A binder for a tyrosine-type recombinase/integrase

What is the target here? It is a tyrosine-type recombinase/integrase from Enterobacterales, a member of a family of enzymes that cut and rejoin DNA; the chain studied may be one domain of it. The binder is a small helical protein of 89 residues. Every structure and every binding effect described below is a computer prediction, with nothing measured, so whether any of these designs really binds is unknown.

The target's sequence: SKNASLIDPPLVIQNCHAQKPPDTVSTLPTLKLAVKLILITMVRKTEFIMATWKEVDFSKGTWTIPSDRMKGSRSHVIYLPHQAQDLMVGLQMCAGGSDYLLPGRYSTSKPLSNAALNSVIDRAVAAAADAGENLQPLTVHDLRRTASTLLHEAGFPSDWIEKALAHEQKGVRAVYNKAEYSRQRAYMLQQWANMVDAWINGEHYDLVPFSPSAFEKWMNEQ

The binder's starting sequence, which serves as the first reference: MTQEEKEELARRIARPYYKIANRMYQELEERVENGELSEEEIDAELADIEFIYNVTDAFLDDVFDGDEDVDSIDDFLAFVADYYAKNFN

Structure prediction before any mutation:
């Protein structure tokens, strides 16, 4: 059966975009970009809130979360799809010279509070209800679960998905499988971002199944 | 319990804490917009709100990763006590 925790990514994003800016702060465009970026990159909320621009390498298209901000104490590389790179540029244009991807509402020398990010999500749920749409209350964890579930249903290998979620392998498997799946994860996140955009733009709502031959073609063109 | 069932239980346990924290934050926002608070007062009230969000997030992270079992709200309360001891002793 359908996972009861699945959310509808277009409804979340569209309702974030429909919110009015707060009268006293200019951070609302930043928050709309942040929710979409979390959905596309599959990061934990705390990993994103504390992010700084020195972690982002625009020339390589990577975001490296340092080990001291990771639960598992190993750094984590995110291979940014084109859409995520564009969102990062948008965040940088809004950051006003802050070191943080998401500057604080009350001081740009601090990161955005956890509460502020949750508030954007809550407003999106309320906006959906006002529009007569059925968007269940959700957390950032639901965005991660939805991405994981849909990528599994599309047929992407579980090892790629687990690595993208920064899950550590355990036991005997950790001894034998040291793969990072760098190119595989880059491809997978690009396909995920493409699907999310297609859904948001109303083009179609079907999952695009993983195609090994399309992956090989993509690899030869990189 | 399956991993999916543990995650759903954890969401149900977490939901009221997120709701309380959200209400506290909305009330804080209104007072800030009305000019009622200094920066120091904002920081103090936000710290309490952030603790609730941060510990609840950590609990869900661990359950979703398969690193924390959950059977009832008592497991969450024990998690909170341990989190507090690790971060504020």
């Amino acid at each position: 059966s359908k996972n009861a925790s699945l959310i509808d990514p277009p409804l979340v994003i569209q309702n974030c975009h429909a919110q009015k800016p707060p009268d006293t702060v200019s951070t609302l465009p930043t928050l709309k970009l942040a929710v979409k970026l979390i959905l596309i990159t599959m990061v934990r909320k705390t990993e994103f809130i504390m992010a700084t621009w020195k972690e982002v390498d625009f020339s390589k298209g990577t975001w490296t979360i340092p080990s001291d901000r990771m639960k598992g104490s190993r750094s984590h590389v995110i291979y940014l799809p084109h859409q995520a790179q564009d969102l990062m540029v948008g965040l940088q244009m809004c950051a006003g010279g802050s070191d943080y991807l998401l500057p604080g509402r009350y001081s740009t020398s601090k990161p955005l509070s956890n509460a502020a990010l949750n508030s954007v999500i809550d407003r999106a749920v309320a906006a959906a209800a006002d529009a007569g749409e059925n968007l269940q209350p959700l957390t950032v964890h639901d965005l991660r679960r939805t991405a994981s579930t849909l990528l599994h249903e599309a047929g992407f290998p579980s090892d790629w998905i687990e690595k993208a979620l920064a899950h550590e392998q355990k036991g005997v498997r950790a001894v034998y499988n040291k793969a990072e799946y760098s190119r595989q994860r880059a491809y997978m996140l690009q396909q995920w971002a493409n699907m999310v955009d297609a859904w948001i733009n109303g083009e179609h709502y079907d999952l695009v199944p993983f195609s090994p031959s399309a992956f090989e073609k993509w690899m030869n063109e990189q | 319990m399956t991993q999916e069932e543990k995650e759903e239980l954890a969401r149900r346990i977490a939901r009221p804490y997120y709701k309380i924290a959200n209400r506290m934050y909305q009330e804080l926002e209104e007072r800030v917009e009305n000019g009622e608070l200094s920066e120091e007062e904002i920081d103090a009230e936000l710290a309490d709100i952030e603790f609730i969000y941060n510990v609840t997030d950590a609990f869900l992270d661990d359950v979703f990763d398969g690193d924390e079992d959950v059977d009832s709200i008592d497991d969450f309360l024990a998690f909170v006590a341990d989190y507090y001891a690790k971060n504020f002793n």

Now consider the site. On the target, it combines helical stretches around Asn114 to Arg123 and His141 to Arg145 with loops that carry Arg105, Tyr106 and Lys71. Much of it is positively charged: Arg44, Lys45, Lys71, Arg105, Lys110, Arg144 and Arg145 all lie there. Among them sit small residues, Ser113, Ala115, Ala116 and Ser119, which leave room for a flat side chain. The binder meets this surface with its first two helices, which supply many acidic residues and a few aromatic ones. The binder's Tyr25, for example, lies on the target's Ala115 and Ala116 and hydrogen-bonds to Arg105. Which of these contacts matter, and which can be exchanged? Each variant below is compared with the reference of the moment.

Q: For the variant with Glu7 to Gln and Asp57 to Glu, in which direction does binding to the target change?

A: Downward: predicted binding deteriorates, and the reference stays. In helix 1, Glu7 has a salt bridge with the target's Arg145; Gln7 scarcely meets it. In helix 2, Glu57 keeps Asp57's salt bridge with Lys45 and hydrogen bond to Asn114, and adds one to Asn118, but loses its contacts with His141. A plausible reason is that neutral Gln cannot pair with Arg145, though the two substitutions are not separated.

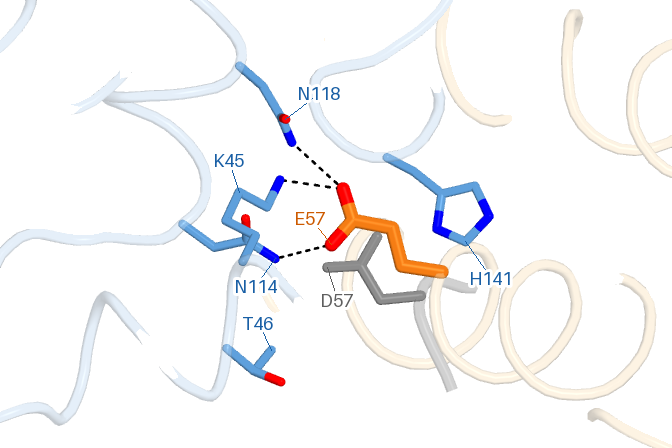
Close-up of the binder's Asp57 to Glu, with the old side chain in gray, the new one in orange, and the target's Lys45, Thr46, Asn114, Asn118 and His141 in blue. Each close-up shows one of several predicted models, with close polar atoms joined by dashes; some don't hold up in repeat predictions, and the text doesn't count them.

Q: Is there any binding benefit from Asn22 to Lys together with Ala44 to Lys?

A: Yes, a predicted benefit, and this variant becomes the reference. In helix 1, Asn22 hydrogen-bonds to the target's Asp122; Lys22 lies against that residue and forms a salt bridge with it. Opposite charges suit each other, which probably helps. Lys44, in helix 2, has no steady contact with the target, as was true of Ala44, so the contacts do not show whether it contributes.

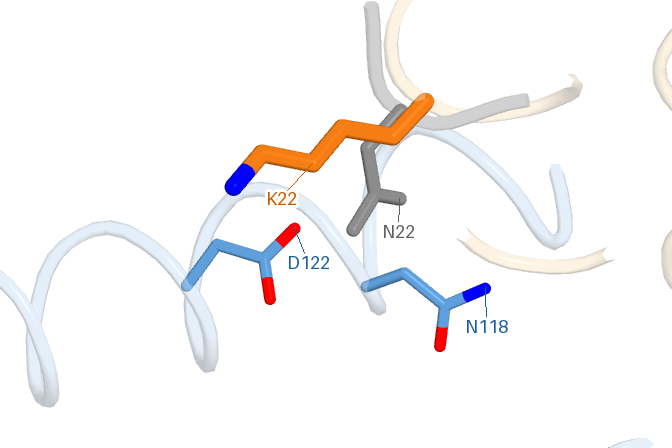
Close-up of the binder's Asn22 to Lys beside the target's Asn118 and Asp122.

Q: How would you characterise the effect of Glu4 to Leu, Tyr25 to Asp and Phe64 to Asn on binding to the target?

A: Strongly unfavourable: binding is predicted to suffer badly, and the reference is kept. The model finds no placement of this variant that can be trusted, so its new contacts cannot be read. What is at stake is clearer. In the reference, Tyr25 covers Ala115 and Ala116 and reaches Arg105, Phe64 in helix 2 rests on His141, and Glu4 has little contact. Losing two aromatic rings at once may explain the drop, but the blame cannot be divided.

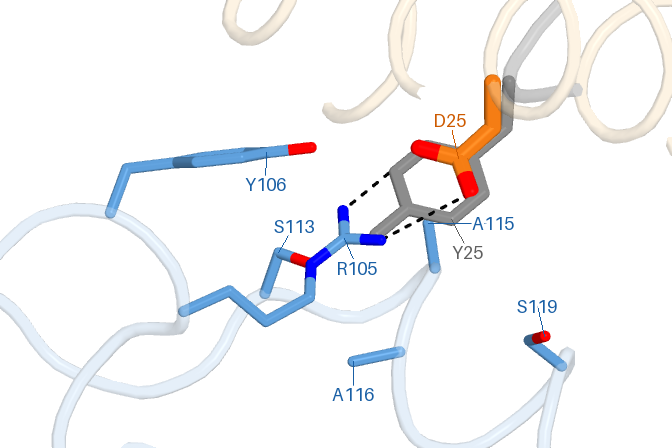
Close-up of the binder's Tyr25 to Asp, with the target's Arg105, Tyr106, Ser113, Ala115, Ala116 and Ser119.

Q: Does combining Glu7 to Gln with Tyr25 to Glu damage binding to the target?

A: It does, and by a large margin in the prediction; the reference stands. Again the variant has no reliable modelled position. The reference has Glu7 paired with Arg145 and Tyr25 on the two alanines, with a hydrogen bond to Arg105. Glu25 would bring a negative charge towards a positive Arg105, yet that does not rescue the variant. The likely inference is that charge is no substitute for the ring, although Glu7 changed too.

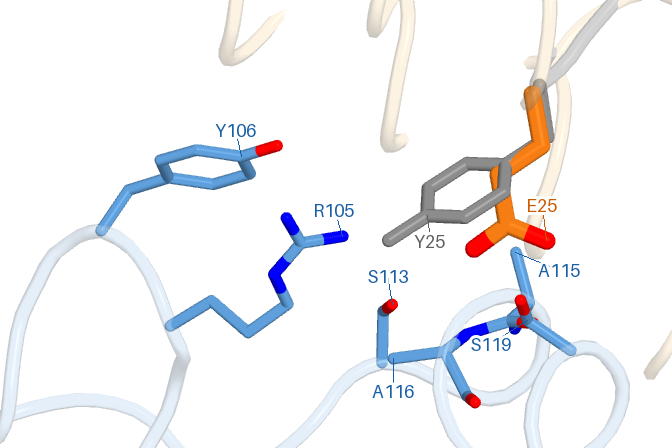
Close-up of the binder's Tyr25 to Glu, with the variant laid onto the earlier design's pose, near the target's Arg105, Tyr106, Ser113, Ala115, Ala116 and Ser119.

Q: Would you expect Tyr25 to Phe, paired with Leu60 to Phe, to loosen this binder's hold on the target?

A: No, the predicted hold is essentially unchanged, and the reference is retained. Phe25 gives up the hydrogen bond to Arg105 but still lies against Ala115 and Ala116. Phe60, in helix 2, touches His141 just as Leu60 does, and the neighbouring Phe64 now also meets Arg145. The shared feature of Tyr25 and Phe25 is the aromatic ring, which suggests that the ring matters more than the hydroxyl, unless Phe60 hides a small loss.

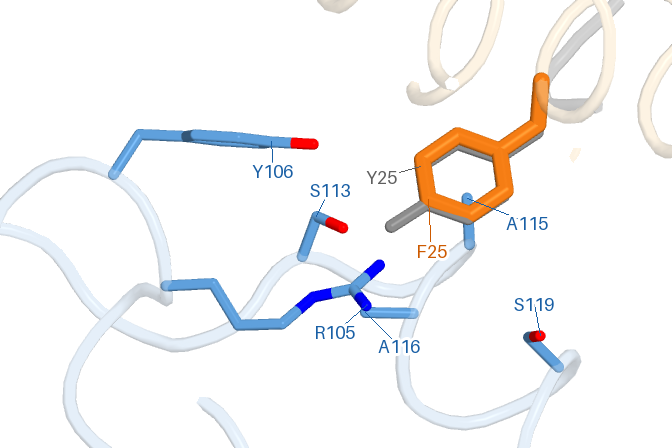
Close-up of the binder's Tyr25 to Phe, with the target's Arg105, Tyr106, Ser113, Ala115, Ala116 and Ser119.

Q: For the variant with Tyr17 to Phe and Asp61 to Tyr, which way does binding move?

A: Downward: binding is predicted to weaken, so the reference does not change. Position 17, in helix 1, has no steady contact with the target before or after. In helix 2, Asp61 touches Arg44 and His141; Tyr61 touches both, adds Arg144 and hydrogen-bonds to the backbone of Lys45. More contact, then, but a poorer result. Perhaps removing a negative charge from so positive a patch costs more than the larger side chain returns. Nearby, Asp65 also loses its salt bridge with Lys71.

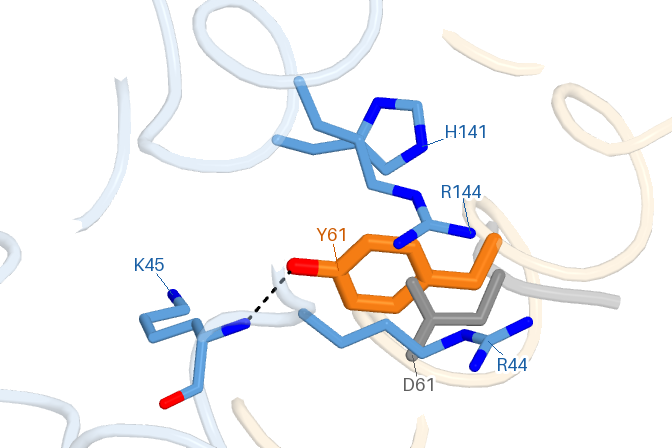
Close-up of the binder's Asp61 to Tyr, with the target's Arg44, Lys45, His141 and Arg144.

Q: Does any binding benefit come from Glu50 to Asp with Asp57 to Glu?

A: Yes, binding is predicted to improve, and this variant is the new reference. In helix 2, Asp50 keeps everything Glu50 has: contact with Ser113 and Asn114, and hydrogen bonds to the backbone of Asn114 and Ala115. Glu57 holds on to Lys45 and Asn114 and gains Asn118, possibly because its side chain is longer. The same Glu57 appeared earlier in a weaker variant alongside Gln7, so it is not harmful in every setting. Which substitution brings the gain here remains open.

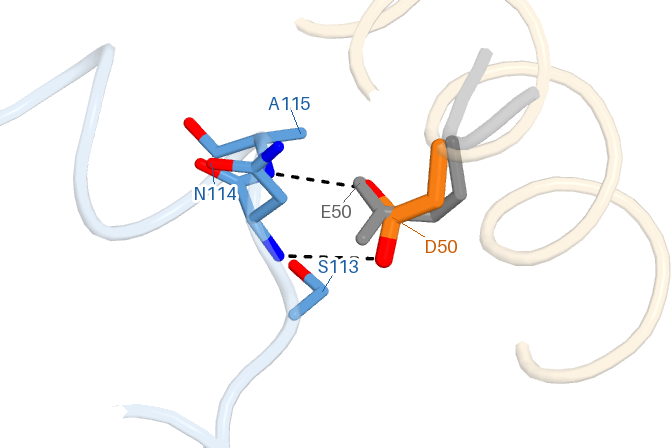
Close-up of the binder's Glu50 to Asp, with the target's Ser113, Asn114 and Ala115.

Q: How would you characterise the effect of Glu7 to Ala, Tyr25 to Phe and Glu57 to Gln?

A: Highly unfavourable: the predicted loss is large, and the reference remains. Phe25 still covers Ala115, Ala116 and Ser119, and that substitution came through an earlier test without a clear cost. Ala7 loses the salt bridge with Arg145, while Gln57 loses the one with Lys45 and the hydrogen bonds to Asn114 and Asn118. Suspicion therefore falls on the two missing negative charges, without showing which counts more.

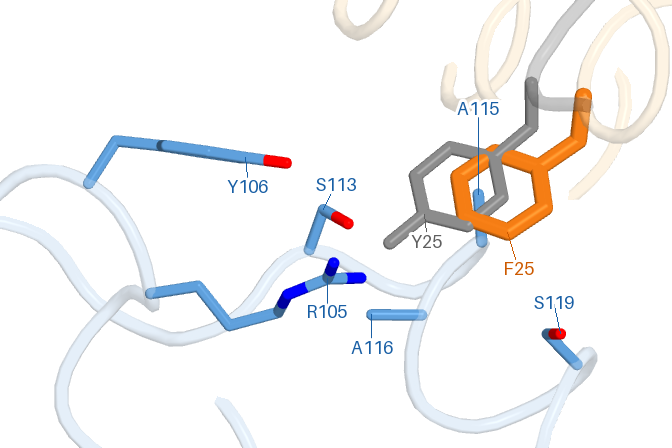
Close-up of the binder's Tyr25 to Phe in the variant that also carries Ala7 and Gln57, with the target's Arg105, Tyr106, Ser113, Ala115, Ala116 and Ser119.

Q: Does Glu4 to Tyr, made with Tyr25 to Ala, damage binding to the target?

A: It does; binding is predicted to suffer greatly, and the reference holds. Tyr4, near the start of helix 1, gains a hydrogen bond to the target's Asn3. Ala25, however, has only a faint contact with Ala115, where Tyr25 also covered Ala116 and Ser119 and reached Arg105. The small side chain probably leaves that surface uncovered, and the new contact at position 4 does not make up for it.

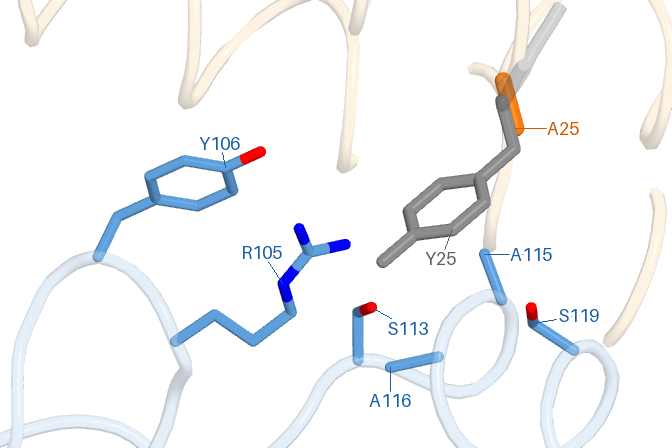
Close-up of the binder's Tyr25 to Ala, with the target's Arg105, Tyr106, Ser113, Ala115, Ala116 and Ser119.

Q: Would you expect Leu28 to Phe, Asp74 to Glu and Ala78 to Glu to loosen the hold?

A: No, the prediction is that they tighten it, and this variant becomes the reference. Leu28, in helix 1, has no steady contact with the target, whereas Phe28 lies against Tyr106. An aromatic side chain meeting another is a reasonable source of the gain. Positions 74 and 78, in helix 3, touch nothing on the target before or after, so any part they play is not visible in the contacts.

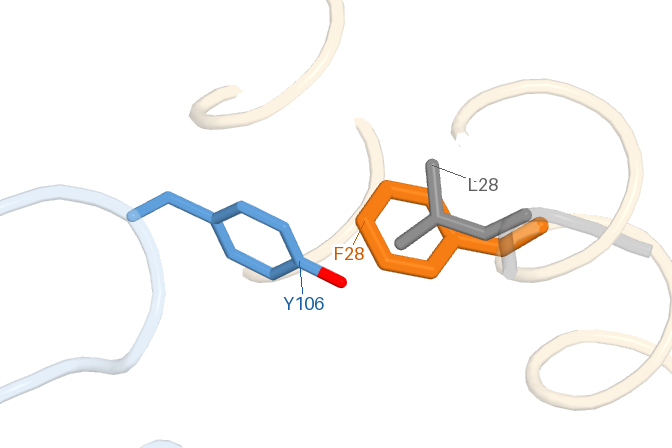
Close-up of the binder's Leu28 to Phe beside the target's Tyr106.

Q: For the variant with Lys22 to Thr, Tyr25 to Ile and Asp50 to Val, in which direction does binding go?

A: Sharply downward in the prediction, and the reference is unchanged. No dependable arrangement emerges for this variant. In the reference, Lys22 lies on Asp122, Tyr25 covers the small residues, and Asp50 hydrogen-bonds to the backbone of Asn114 and Ala115. Ile25 is greasy but not aromatic, and Val50 cannot make side-chain hydrogen bonds. Either could plausibly hurt, and the three changes cannot be told apart.

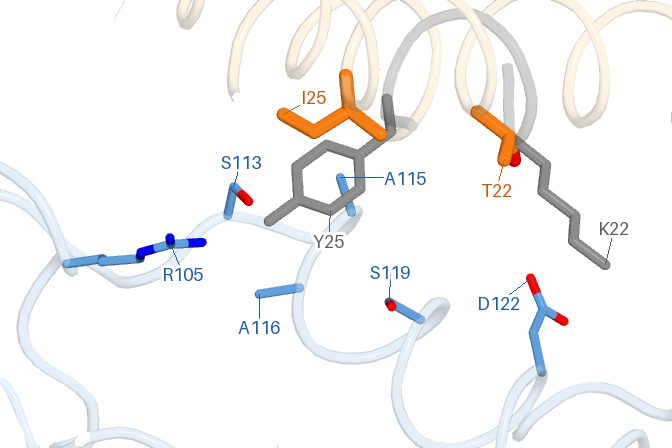
Close-up of the binder's Tyr25 to Ile and Lys22 to Thr, with the target's Arg105, Ser113, Ala115, Ala116, Ser119 and Asp122.

Q: Is there any benefit from Phe28 to Tyr together with Asp61 to Glu?

A: None; the pair is a predicted liability, and the reference stays. Glu61 gains a salt bridge with Arg44, where Asp61 had only slight contact. Tyr28, by contrast, nearly loses touch with Tyr106. The weaker aromatic contact may outweigh the added charge pair, but no variant tests either substitution alone.

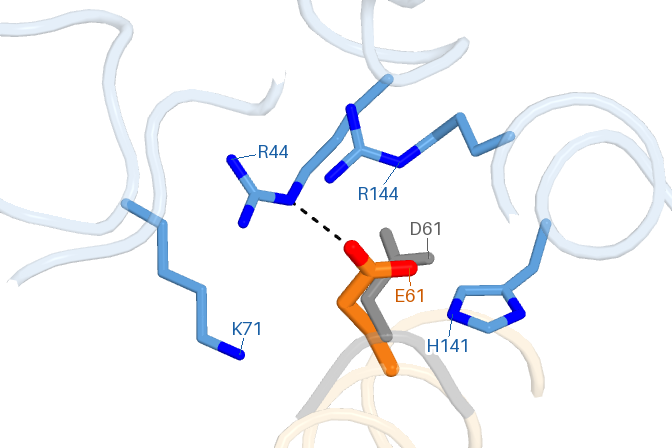
Close-up of the binder's Asp61 to Glu, with the target's Arg44, Lys71, His141 and Arg144.

Q: How would you characterise the effect of Glu29 to Asn and Phe64 to Ala?

A: Neutral: predicted binding is about the same, and the reference is kept. Asn29, in helix 1, loses the salt bridge with Arg105, and Ala64 loses the contact with His141. Two visible contacts vanish at little net cost. The contacts do not explain why; perhaps neither carries much weight.

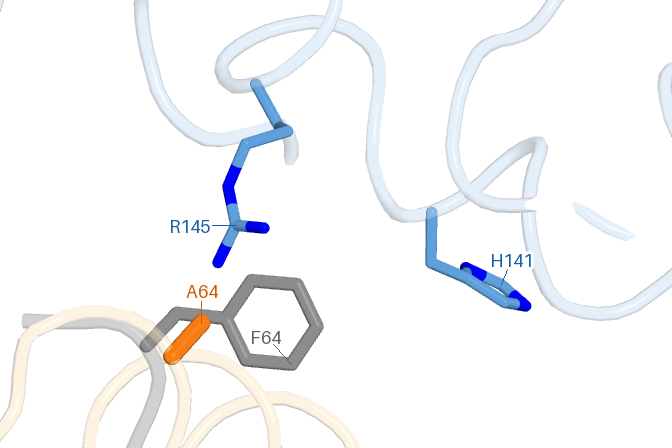
Close-up of the binder's Phe64 to Ala, with the target's His141 and Arg145.

Q: Does the combination of Glu7 to Asp, Arg11 to Lys and Asn54 to Gln damage binding?

A: It does; binding is predicted to suffer, and the reference stands. Asp7 keeps the charge but hardly meets Arg145, perhaps because its side chain is shorter. Lys11 retains the salt bridge with Asp142 but sits near the like-charged Arg145. Gln54, in helix 2, loses Asn54's hydrogen bond to Asn114. Several contacts elsewhere are gained, yet they do not compensate, and the loss cannot be pinned on one position.

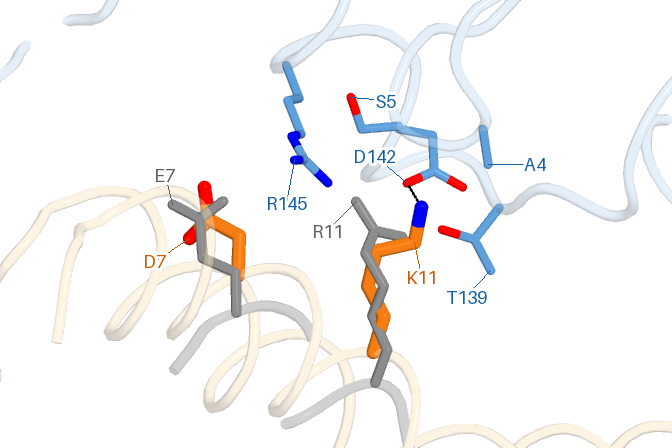
Close-up of the binder's Arg11 to Lys and Glu7 to Asp, with the target's Ala4, Ser5, Thr139, Asp142 and Arg145.

Q: Would you expect Tyr25 to Lys, Phe64 to Ser and Asp67 to Glu to loosen the hold?

A: Yes, and the predicted loosening is large, so the reference is not replaced. Lys25 still touches Ala115 but loses Ala116 and Ser119, and its positive charge lies close to Arg105. That repulsion, along with the missing ring, is a likely cause. Ser64 loses His141, while Glu67, in the loop after helix 2, keeps Lys71 but not Lys170, so these may add to the damage.

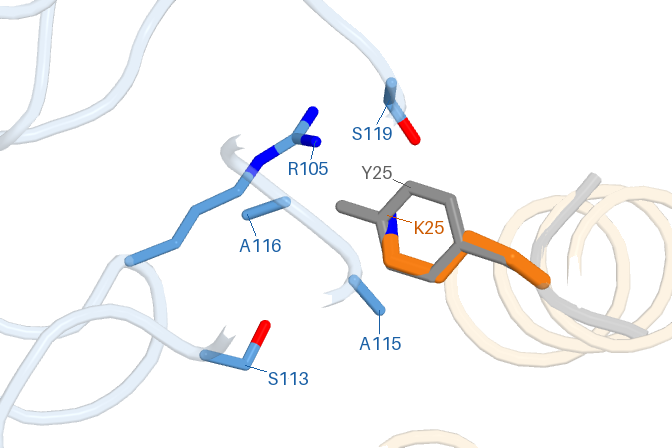
Close-up of the binder's Tyr25 to Lys, with the target's Arg105, Ser113, Ala115, Ala116 and Ser119.

Q: For the variant with Tyr18 to Gln, Glu29 to Leu and Phe64 to Tyr, which way does binding move?

A: In no clear direction: predicted binding is about level, and the reference remains. Gln18, in helix 1, loses contact with Thr139, and Leu29 loses the salt bridge with Arg105. Tyr64 still lies against His141, as an aromatic side chain can. Lys22 regains its salt bridge with Asp122, which may offset some of the loss.

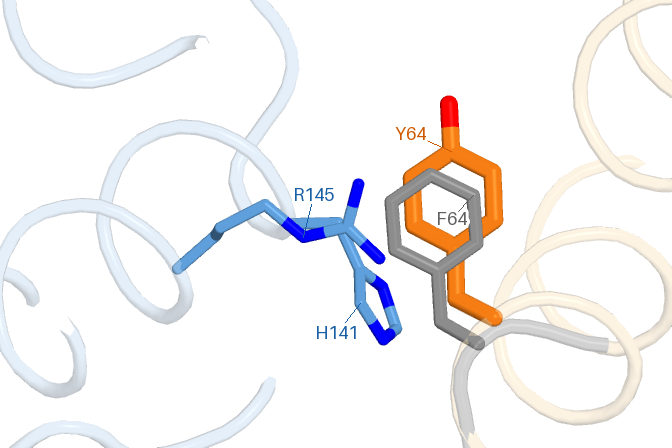
Close-up of the binder's Phe64 to Tyr, with the target's His141 and Arg145.

Which design is the overall best, then? It is the reference set by Phe28, Glu74 and Glu78, which also carries Lys22, Lys44, Asp50 and Glu57. Its predicted binding is far better than the starting design's, and the model places its interface with confidence.

The best design's sequence: MTQEEKEELARRIARPYYKIAKRMYQEFEERVENGELSEEEIDKELADIDFIYNVTEAFLDDVFDGDEDVDSIEDFLEFVADYYAKNFN

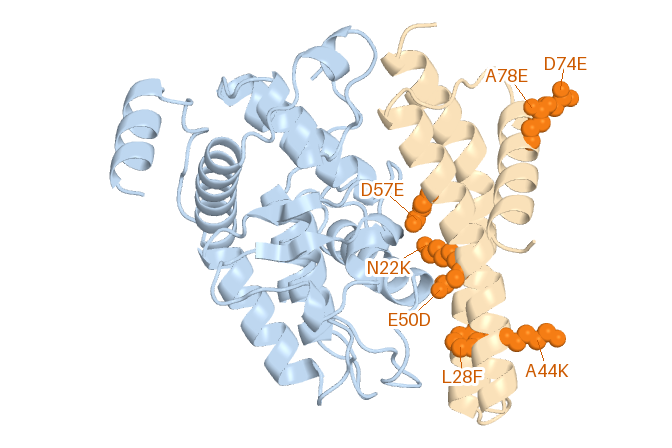
The whole final complex, with the target in pale blue, the binder in pale orange, and the side chains that differ from the start shown as orange spheres.

What does this target want from a binder? The predictions favor an aromatic side chain at binder position 25, against the target's Ala115 and Ala116. Tyr and Phe both serve, while every variant with Asp, Glu, Ala, Ile or Lys there falls far behind, though always with other changes present. They also favor Glu at position 7, facing Arg145: Gln, Ala and Asp all lose that salt bridge, each in a weaker variant. At position 57 an acid facing Lys45 looks preferable to Gln, and at position 50 an acid that reaches the backbone of Asn114 and Ala115 looks preferable to Val.

Two further positions reward a matched partner: Lys22 opposite Asp122, and Phe28 against Tyr106. Positions 29 and 64 appear more forgiving, since losing their contacts can leave the prediction level. At position 61, neither Tyr nor Glu appears in an improved variant, so keeping Asp is the cautious choice. What should be avoided? Chiefly, removing the ring at 25, stripping acids that face the target's lysines and arginines, and assuming that one new contact will repay the loss of an established one.